Designing a minibinder against an Enterococcus LAGLIDADG homing endonuclease domain

The target was a homing endonuclease LAGLIDADG domain-containing protein from Enterococcus.

Target sequence: MGLKLSEQERKIATILSTGVVYTIIIDSSVDCQDPSKQNKLHKLGVWKYFNGKKNKGTLTSTLSKNELLDKLEFIFGKNMISLKKSNGSPFQGLPI

Starting minibinder: SSWKSVIRRLLNSKDFKSLSSIQQENNRFMFRESEDFSLKEQKDFVRKLKRLREILRKAVAVSSKKERKNTQKLYRFFSKMVEDFEDYLAANQ

Predicted starting complex, target first:
Amino acid sequence: MGLKLSEQERKIATILSTGVVYTIIIDSSVDCQDPSKQNKLHKLGVWKYFNGKKNKGTLTSTLSKNELLDKLEFIFGKNMISLKKSNGSPFQGLPI
Amino acid sequence: SSWKSVIRRLLNSKDFKSLSSIQQENNRFMFRESEDFSLKEQKDFVRKLKRLREILRKAVAVSSKKERKNTQKLYRFFSKMVEDFEDYLAANQ
């Protein structure tokens, strides 16, 4: 028996433990304002910032760079993603 | 007795040094972002740390034995941060 963690609280705890901040740019040909695309983006981690007009944002994820790149390319197409580890705090943008 | 001096003490603490490399790097970025906070922003930051400490307390209680040691270390460090920043805020009201 233990204390109950909500799904959101469990995600936050995992981010605090292993979260890595990435800068992501998605090719301008992709319509990132499409709700289907937005839903898939939000499942990848916690977004600190996302500019849908520039297809650019900062994401905190527990995935490695290669794992995250693979998932992004599966969603948006090969060679559509510029991804690099960013210097930044994963604590900004957390839903608390 | 400055916000920066509290950060310096936390970064040199045994609790901080017990954290993983990823956890240490993440907290260094968090502290750097906080260095220019106003008093109001500092109070808001500490409120958020208290919420995170509570989440970590729950996470320790439900953690697997593989994760528990590292989660406990993170909980201890967040507890120390809350204590030290609260002491600073109390002294600077």

Every structure and binding outcome here is a prediction from a modelled interface, not a measurement.

We began with Ile22Leu, Phe29Asn and Leu52Tyr, which were predicted to leave binding about the same. Leu22 kept its contact with target Thr18 and added Val20. Asn29 hydrogen-bonded to the backbone of target Asn87, and Tyr52 reached beyond target Leu16 and Ile96 to Ile12 and Leu94. But binder Phe78 lost target Phe91, which may have offset the gains. We kept the starting design.

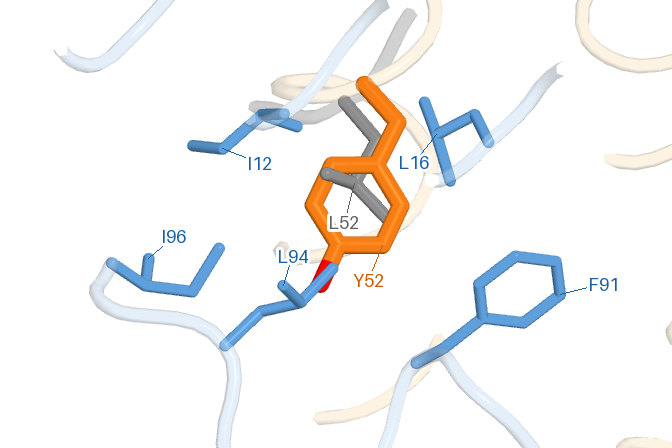
Leu52Tyr beside target Ile12, Leu16, Phe91, Leu94 and Ile96, with the old side chain gray, the new one orange and target residues blue. These views use one predicted model apiece and draw its polar contacts as dashes; the text follows the consensus of the predictions, so the two can differ.

Next came Gln23Asn, Glu25Asp and Leu56Thr, a large predicted step backward. Gln23 had hydrogen-bonded to target Ser17, Glu25 had formed a salt bridge with target Lys85, and Leu56 had rested on target Leu16. Each replacement was shorter and may have fallen short of its partner, though no reliable pose emerged to show this.

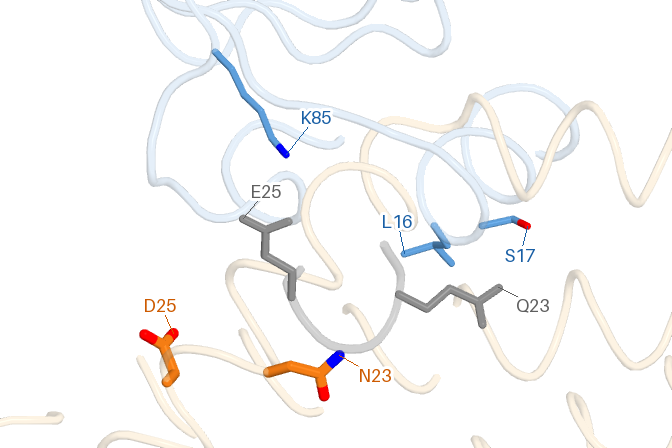
Gln23Asn and Glu25Asp laid onto the earlier design's pose, near target Leu16, Ser17 and Lys85.

When Phe29Asn, Met30Phe and Thr71Tyr were introduced, predicted binding hardly moved. Asn29 bonded to the target backbone at Asn87 and Gly88, Phe30 took over the contact with target Phe91, and Tyr71 newly reached target Ala13 and Ser17. Binder Leu74, however, lost target Leu16. Extra contacts did not automatically make a better design.

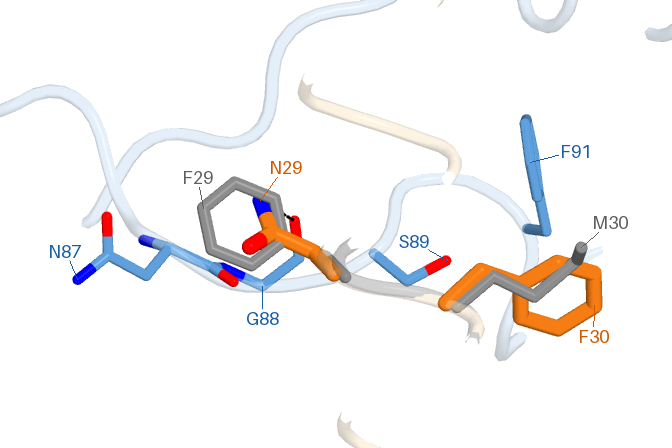
Phe29Asn and Met30Phe beside target Asn87, Gly88, Ser89 and Phe91.

Following Glu25Asp, Phe29Lys and Arg51Lys, modelled binding was essentially unaltered. Asp25 lost the salt bridge to target Lys85 and Lys51 only grazed target Ile96, while Lys29 gained a hydrogen bond to the backbone of target Ser86. So the salt bridge looked dispensable, at least in this company.

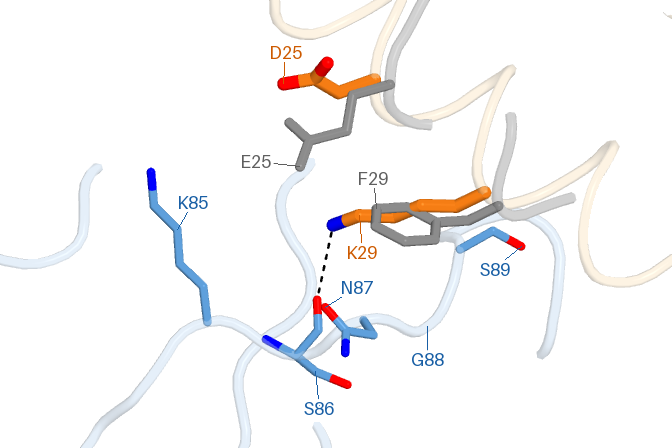
Phe29Lys and Glu25Asp beside target Lys85, Ser86, Asn87, Gly88 and Ser89.

With Met30Asn, Glu33Arg and Ala59Leu, binding would probably be severely compromised. The complex could not be modelled with confidence. Met30 had covered target Phe91, a greasy ring that suits asparagine poorly, and Glu33 had accepted a hydrogen bond from the backbone of target Ser89, which arginine's side chain cannot do. Added bulk at 59, near target Leu5 and Ala13, was another suspect.

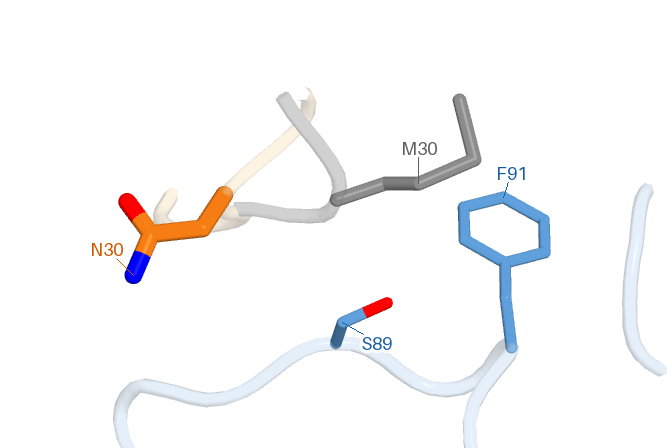
Met30Asn laid onto the earlier design's pose, near target Ser89 and Phe91.

Against the best design so far, Glu25Arg, Met30Leu and Leu56Phe were predicted to make a poorer binder. Arg25 traded the salt bridge for hydrogen bonds to target Ser86 and Asn87, Leu30 stayed on target Phe91, and Phe56 touched target Ala13 as well as Leu16. Meanwhile binder Asn27 lost target Phe91 and binder Leu74 lost target Leu16, perhaps because the larger ring shifted the fit.

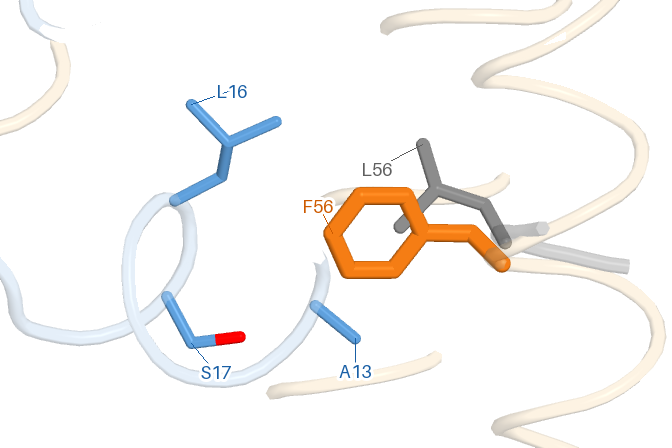
Leu56Phe beside target Ala13, Leu16 and Ser17.

The variant with Gln23Val, Leu52Phe and Ala59Gln marked a steep predicted decline, and had no dependable pose. Valine could not supply Gln23's side-chain hydrogen bond to target Ser17. Since the similar ring of tyrosine had been tolerated at 52, suspicion fell more on positions 23 and 59.

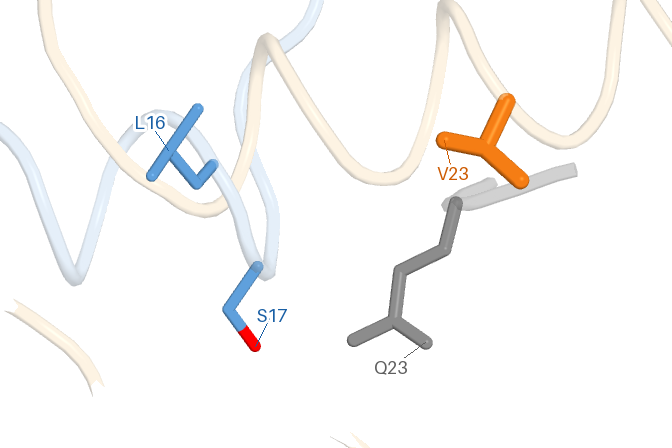
Gln23Val laid onto the earlier design's pose, near target Leu16 and Ser17.

Introduced together, Asp15Glu, Ile22Leu and Phe29Asn improved predicted binding. Leu22 again spanned target Thr18 and Val20. Asn29 replaced a ring lying against the target's loop with an amide bonded to the backbone of Asn87 and Gly88, a natural match for exposed peptide groups. Binder Phe78 gained target Leu16, while position 15 made no steady contact before or after. No single swap could take the credit, and we carried all three forward as the best design so far.

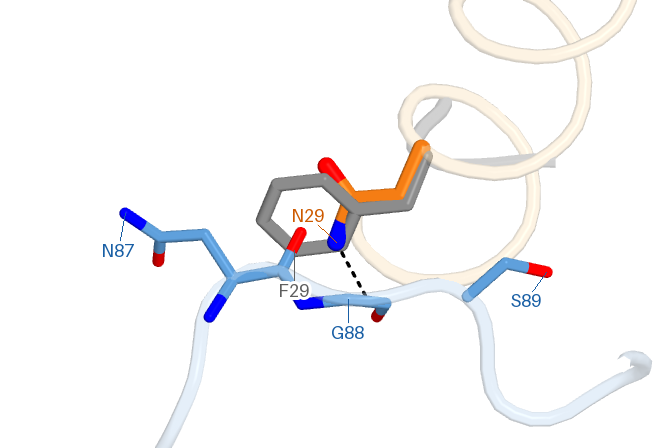
Phe29Asn beside target Asn87, Gly88 and Ser89.

After Glu25Phe, Asn29Asp and Glu33Arg, predicted binding fell sharply, and the binder could not be placed with confidence. Phenylalanine could not pair with target Lys85, and aspartate lacked Asn29's ability to donate hydrogen bonds. Arginine reversed the charge of Glu33, which had bonded to target Ser89 and Gln92. Any of these could have mattered.

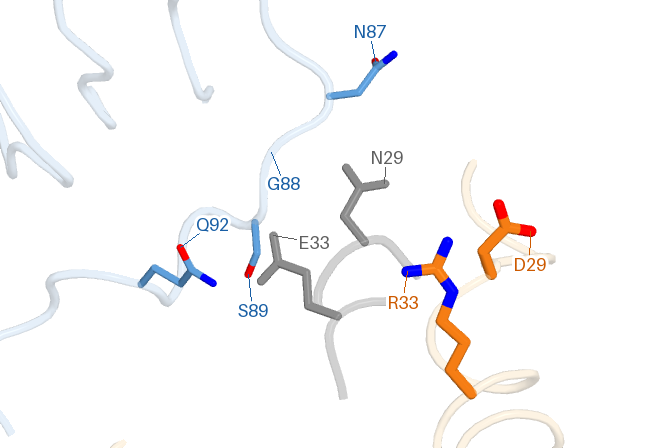
Asn29Asp and Glu33Arg laid onto the earlier design's pose, near target Asn87, Gly88, Ser89 and Gln92.

Asn27Met, Lys50Arg and Leu52Gln would probably weaken binding. Met27 still touched target Phe91, and position 50 stayed out of contact. Gln52 kept target Leu16 and Ile96, but set a polar amide against hydrocarbon, a plausible cost. Binder Gln23 and Glu33 also packed less against target Ser17 and Ser89, respectively.

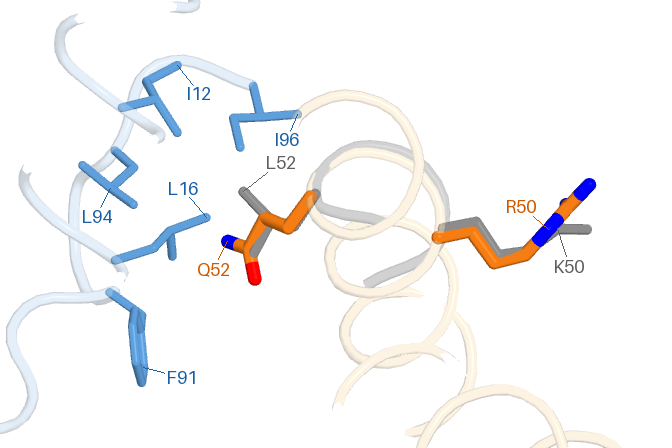
Leu52Gln and Lys50Arg, with target Ile12, Leu16, Phe91, Leu94 and Ile96.

Compared with the best design so far, Leu22Thr, Asn27Phe and Ala59Tyr were predicted to leave a weaker binder. Tyr59 settled against target Leu5 and Ala13, so that site could hold a large residue. But Thr22 gave up leucine's packing on target Thr18 and Val20, and although Phe27 touched target Phe91, binder Phe78 no longer did. Those losses may have outweighed the gain.

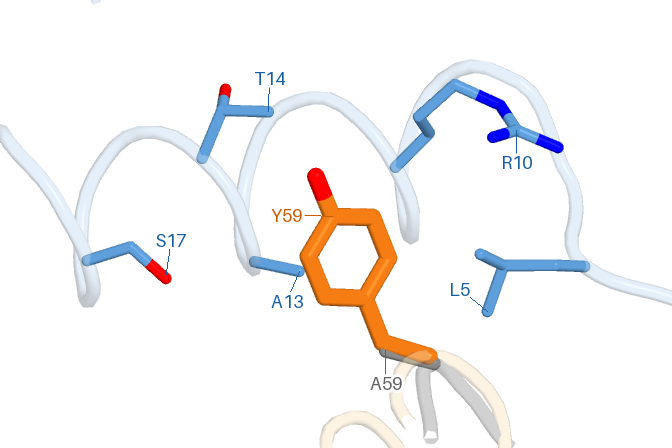
Ala59Tyr beside target Leu5, Arg10, Ala13, Thr14 and Ser17.

Then came Asn27Ala, Met30Phe and Leu52Tyr, a predicted improvement. Ala27 largely withdrew from target Phe91, while Phe30 spread across target Ser89, Phe91 and Gln92. Tyr52 lay against target Ile12, Leu16, Phe91, Leu94 and Ile96, and hydrogen-bonded to the Phe91 backbone. Both aromatic swaps had appeared in neutral variants, so context seemed to matter; perhaps the small alanine made room. We carried all three forward as the new best design so far.

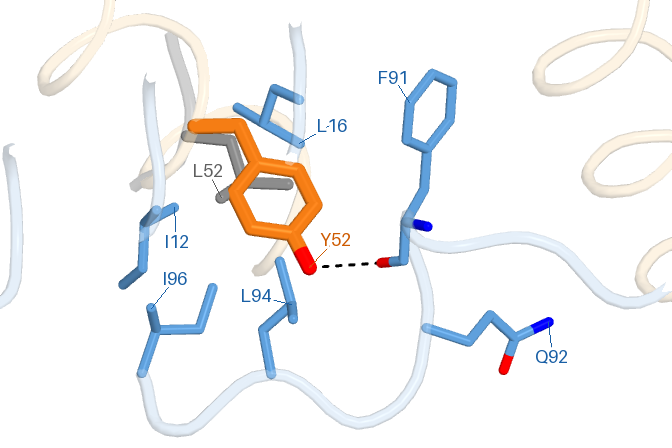
Leu52Tyr beside target Ile12, Leu16, Phe91, Gln92, Leu94 and Ile96.

When introduced into this binder, Leu22Ile, Phe30Leu and Glu33Asp greatly impaired predicted binding. Ile22 only brushed target Thr18 and Val20, Leu30 kept just target Phe91, and the shorter Asp33 lost the hydrogen bond to target Gln92. Tyr52 lost its backbone bond too. Conservative as they looked, these swaps apparently cost the reach that the interface needed.

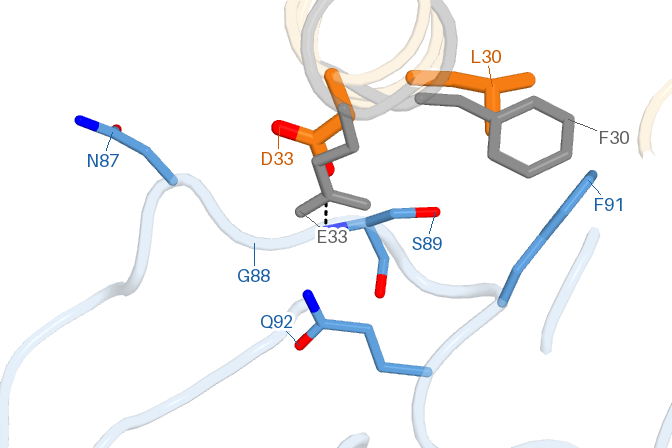
Phe30Leu and Glu33Asp beside target Asn87, Gly88, Ser89, Phe91 and Gln92.

Following Phe30Tyr, Ala61Gly and Val62Ala, computed binding was reduced. Tyr30 kept target Phe91 but exchanged Ser89 and Gln92 for Pro90, and binder Arg32 lost its bond to the backbone of target Asn87. Trimming positions 61 and 62 loosened their hydrophobic contacts with target Leu3 and Leu5. Either region could have been responsible.

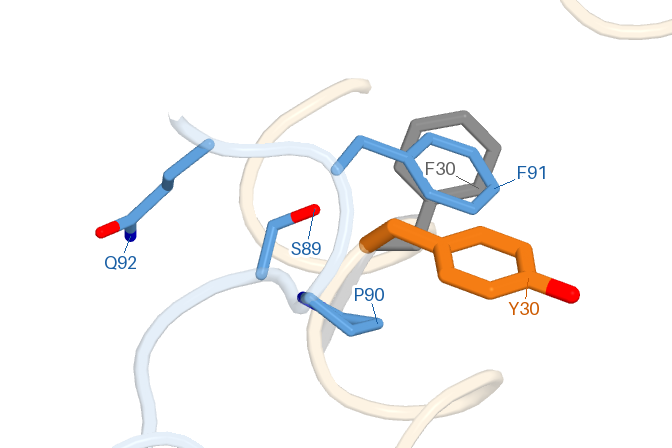
Phe30Tyr beside target Ser89, Pro90, Phe91 and Gln92.

With Lys48Arg, Tyr52Phe and Lys58Gln, binding would likely suffer. Phe52 kept all of tyrosine's packing partners but, lacking the hydroxyl, lost the bond to the backbone of target Phe91. Gln58 stayed on target Leu5 without the salt bridge to target Glu9, and Arg48 made only slight contact with target Ile96. This suggested that packing alone could not replace the polar links.

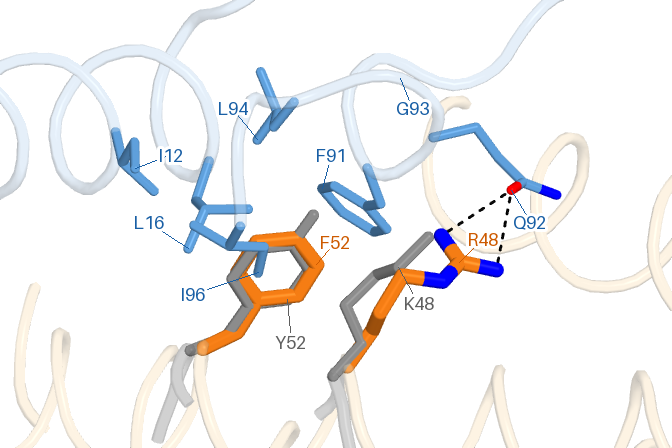
Tyr52Phe and Lys48Arg beside target Ile12, Leu16, Phe91, Gln92, Gly93, Leu94 and Ile96.

Against the best design so far, Arg32Glu, Lys48Arg and Arg51Gln were predicted to make a much poorer binder. Arg48 bonded to the backbone of target Ile96, and Gln51 packed against that residue. But Glu32 lost arginine's bond to the backbone of target Asn87, and binder Asn29 and Phe30 both lost their packing on target Ser89. A looser hold on that loop was a plausible cause, though the contacts hardly explained the size of the drop.

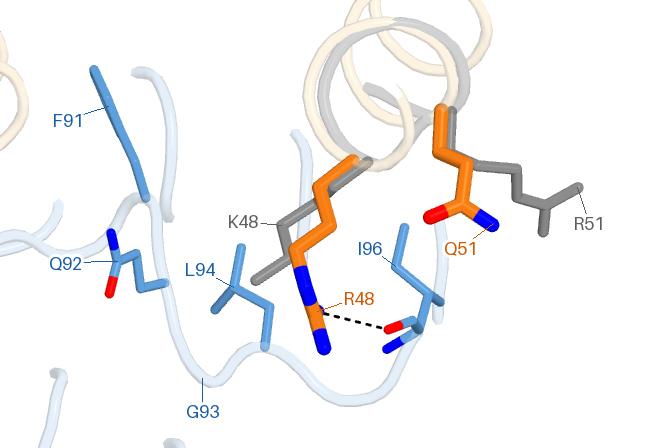
Lys48Arg and Arg51Gln beside target Phe91, Gln92, Gly93, Leu94 and Ile96.

Glu33Asn, Tyr52Arg and Lys58Tyr amounted to a major predicted setback, with no trustworthy pose. The swaps shortened the partner of target Gln92, put a charge where Tyr52 had met the hydrophobic patch around target Leu16, and removed the charge that had paired with target Glu9. Their effects could not be separated.

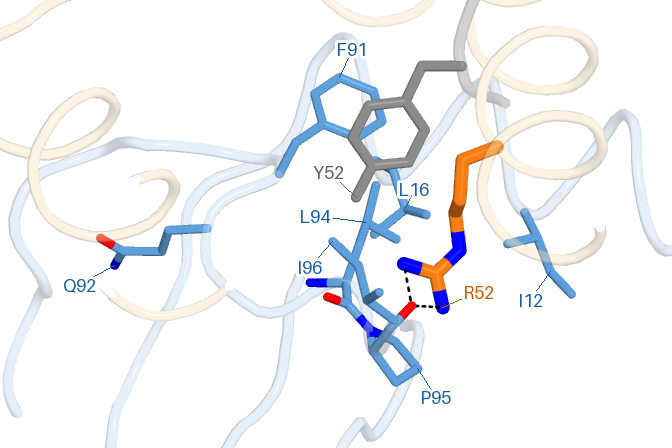
Tyr52Arg laid onto the earlier design's pose, near target Ile12, Leu16, Phe91, Gln92, Leu94, Pro95 and Ile96.

When Glu33Gln, Leu56Ile and Leu74Tyr were introduced, predicted binding was badly impaired, and the pose was again uncertain. Glutamine kept the length of Glu33, the partner of target Gln92, but not its charge. Both leucines had rested on target Leu16, where different branching or a bulky ring may have fitted poorly.

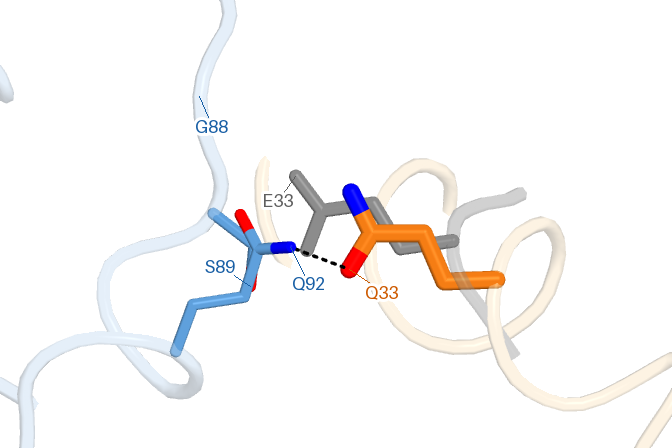
Glu33Gln laid onto the earlier design's pose, near target Gly88, Ser89 and Gln92.

The best design overall therefore carried Asp15Glu, Ile22Leu, Asn27Ala, Phe29Asn, Met30Phe and Leu52Tyr. It was predicted to bind better than the starting design, with a confidently modelled interface.

Final minibinder: SSWKSVIRRLLNSKEFKSLSSLQQENARNFFRESEDFSLKEQKDFVRKLKRYREILRKAVAVSSKKERKNTQKLYRFFSKMVEDFEDYLAANQ

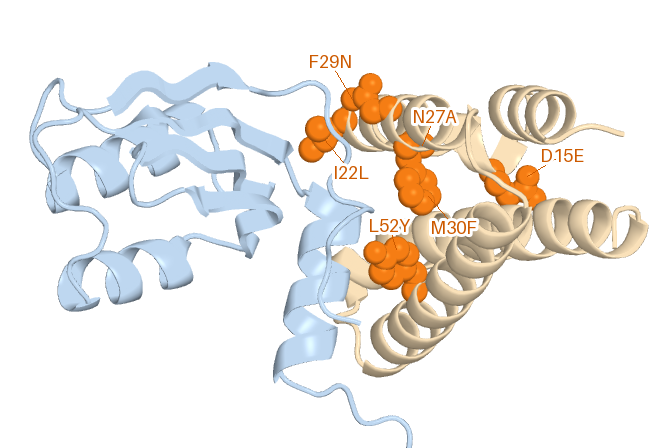
The whole final complex, with the target pale blue, the binder pale orange and side chains that differ from the start as orange spheres.

So what did this target want? The predictions favored a hydrophobic center, with binder Phe30, Tyr52, Ile55, Leu56, Leu74 and Phe78 covering the patch around target Ile12, Leu16 and Phe91. Tyrosine suited position 52 by offering both a ring and a backbone hydrogen bond, alongside a small alanine at 27. At the edges, they favored Leu22 against target Thr18 and Val20, and Ala61 and Val62 against target Leu3 and Leu5.

Around that center, they favored polar side chains with enough reach: binder Gln23 for target Ser17, Asn26 for the Gly19 backbone, Asn29 and Arg32 for the Asn87 backbone, Glu33 for Gln92, and Lys58 for Glu9. The salt bridge from binder Glu25 to target Lys85 seemed more negotiable.

Above all, the predictions argued against replacing Gln23 or Glu33, since every variant that did so fared far worse. They also disfavored glutamine or arginine at 52, changes to Leu56, and trimming the hydrophobic edges. Because the swaps always came in groups, these remain inferences about combinations rather than proven effects of single residues.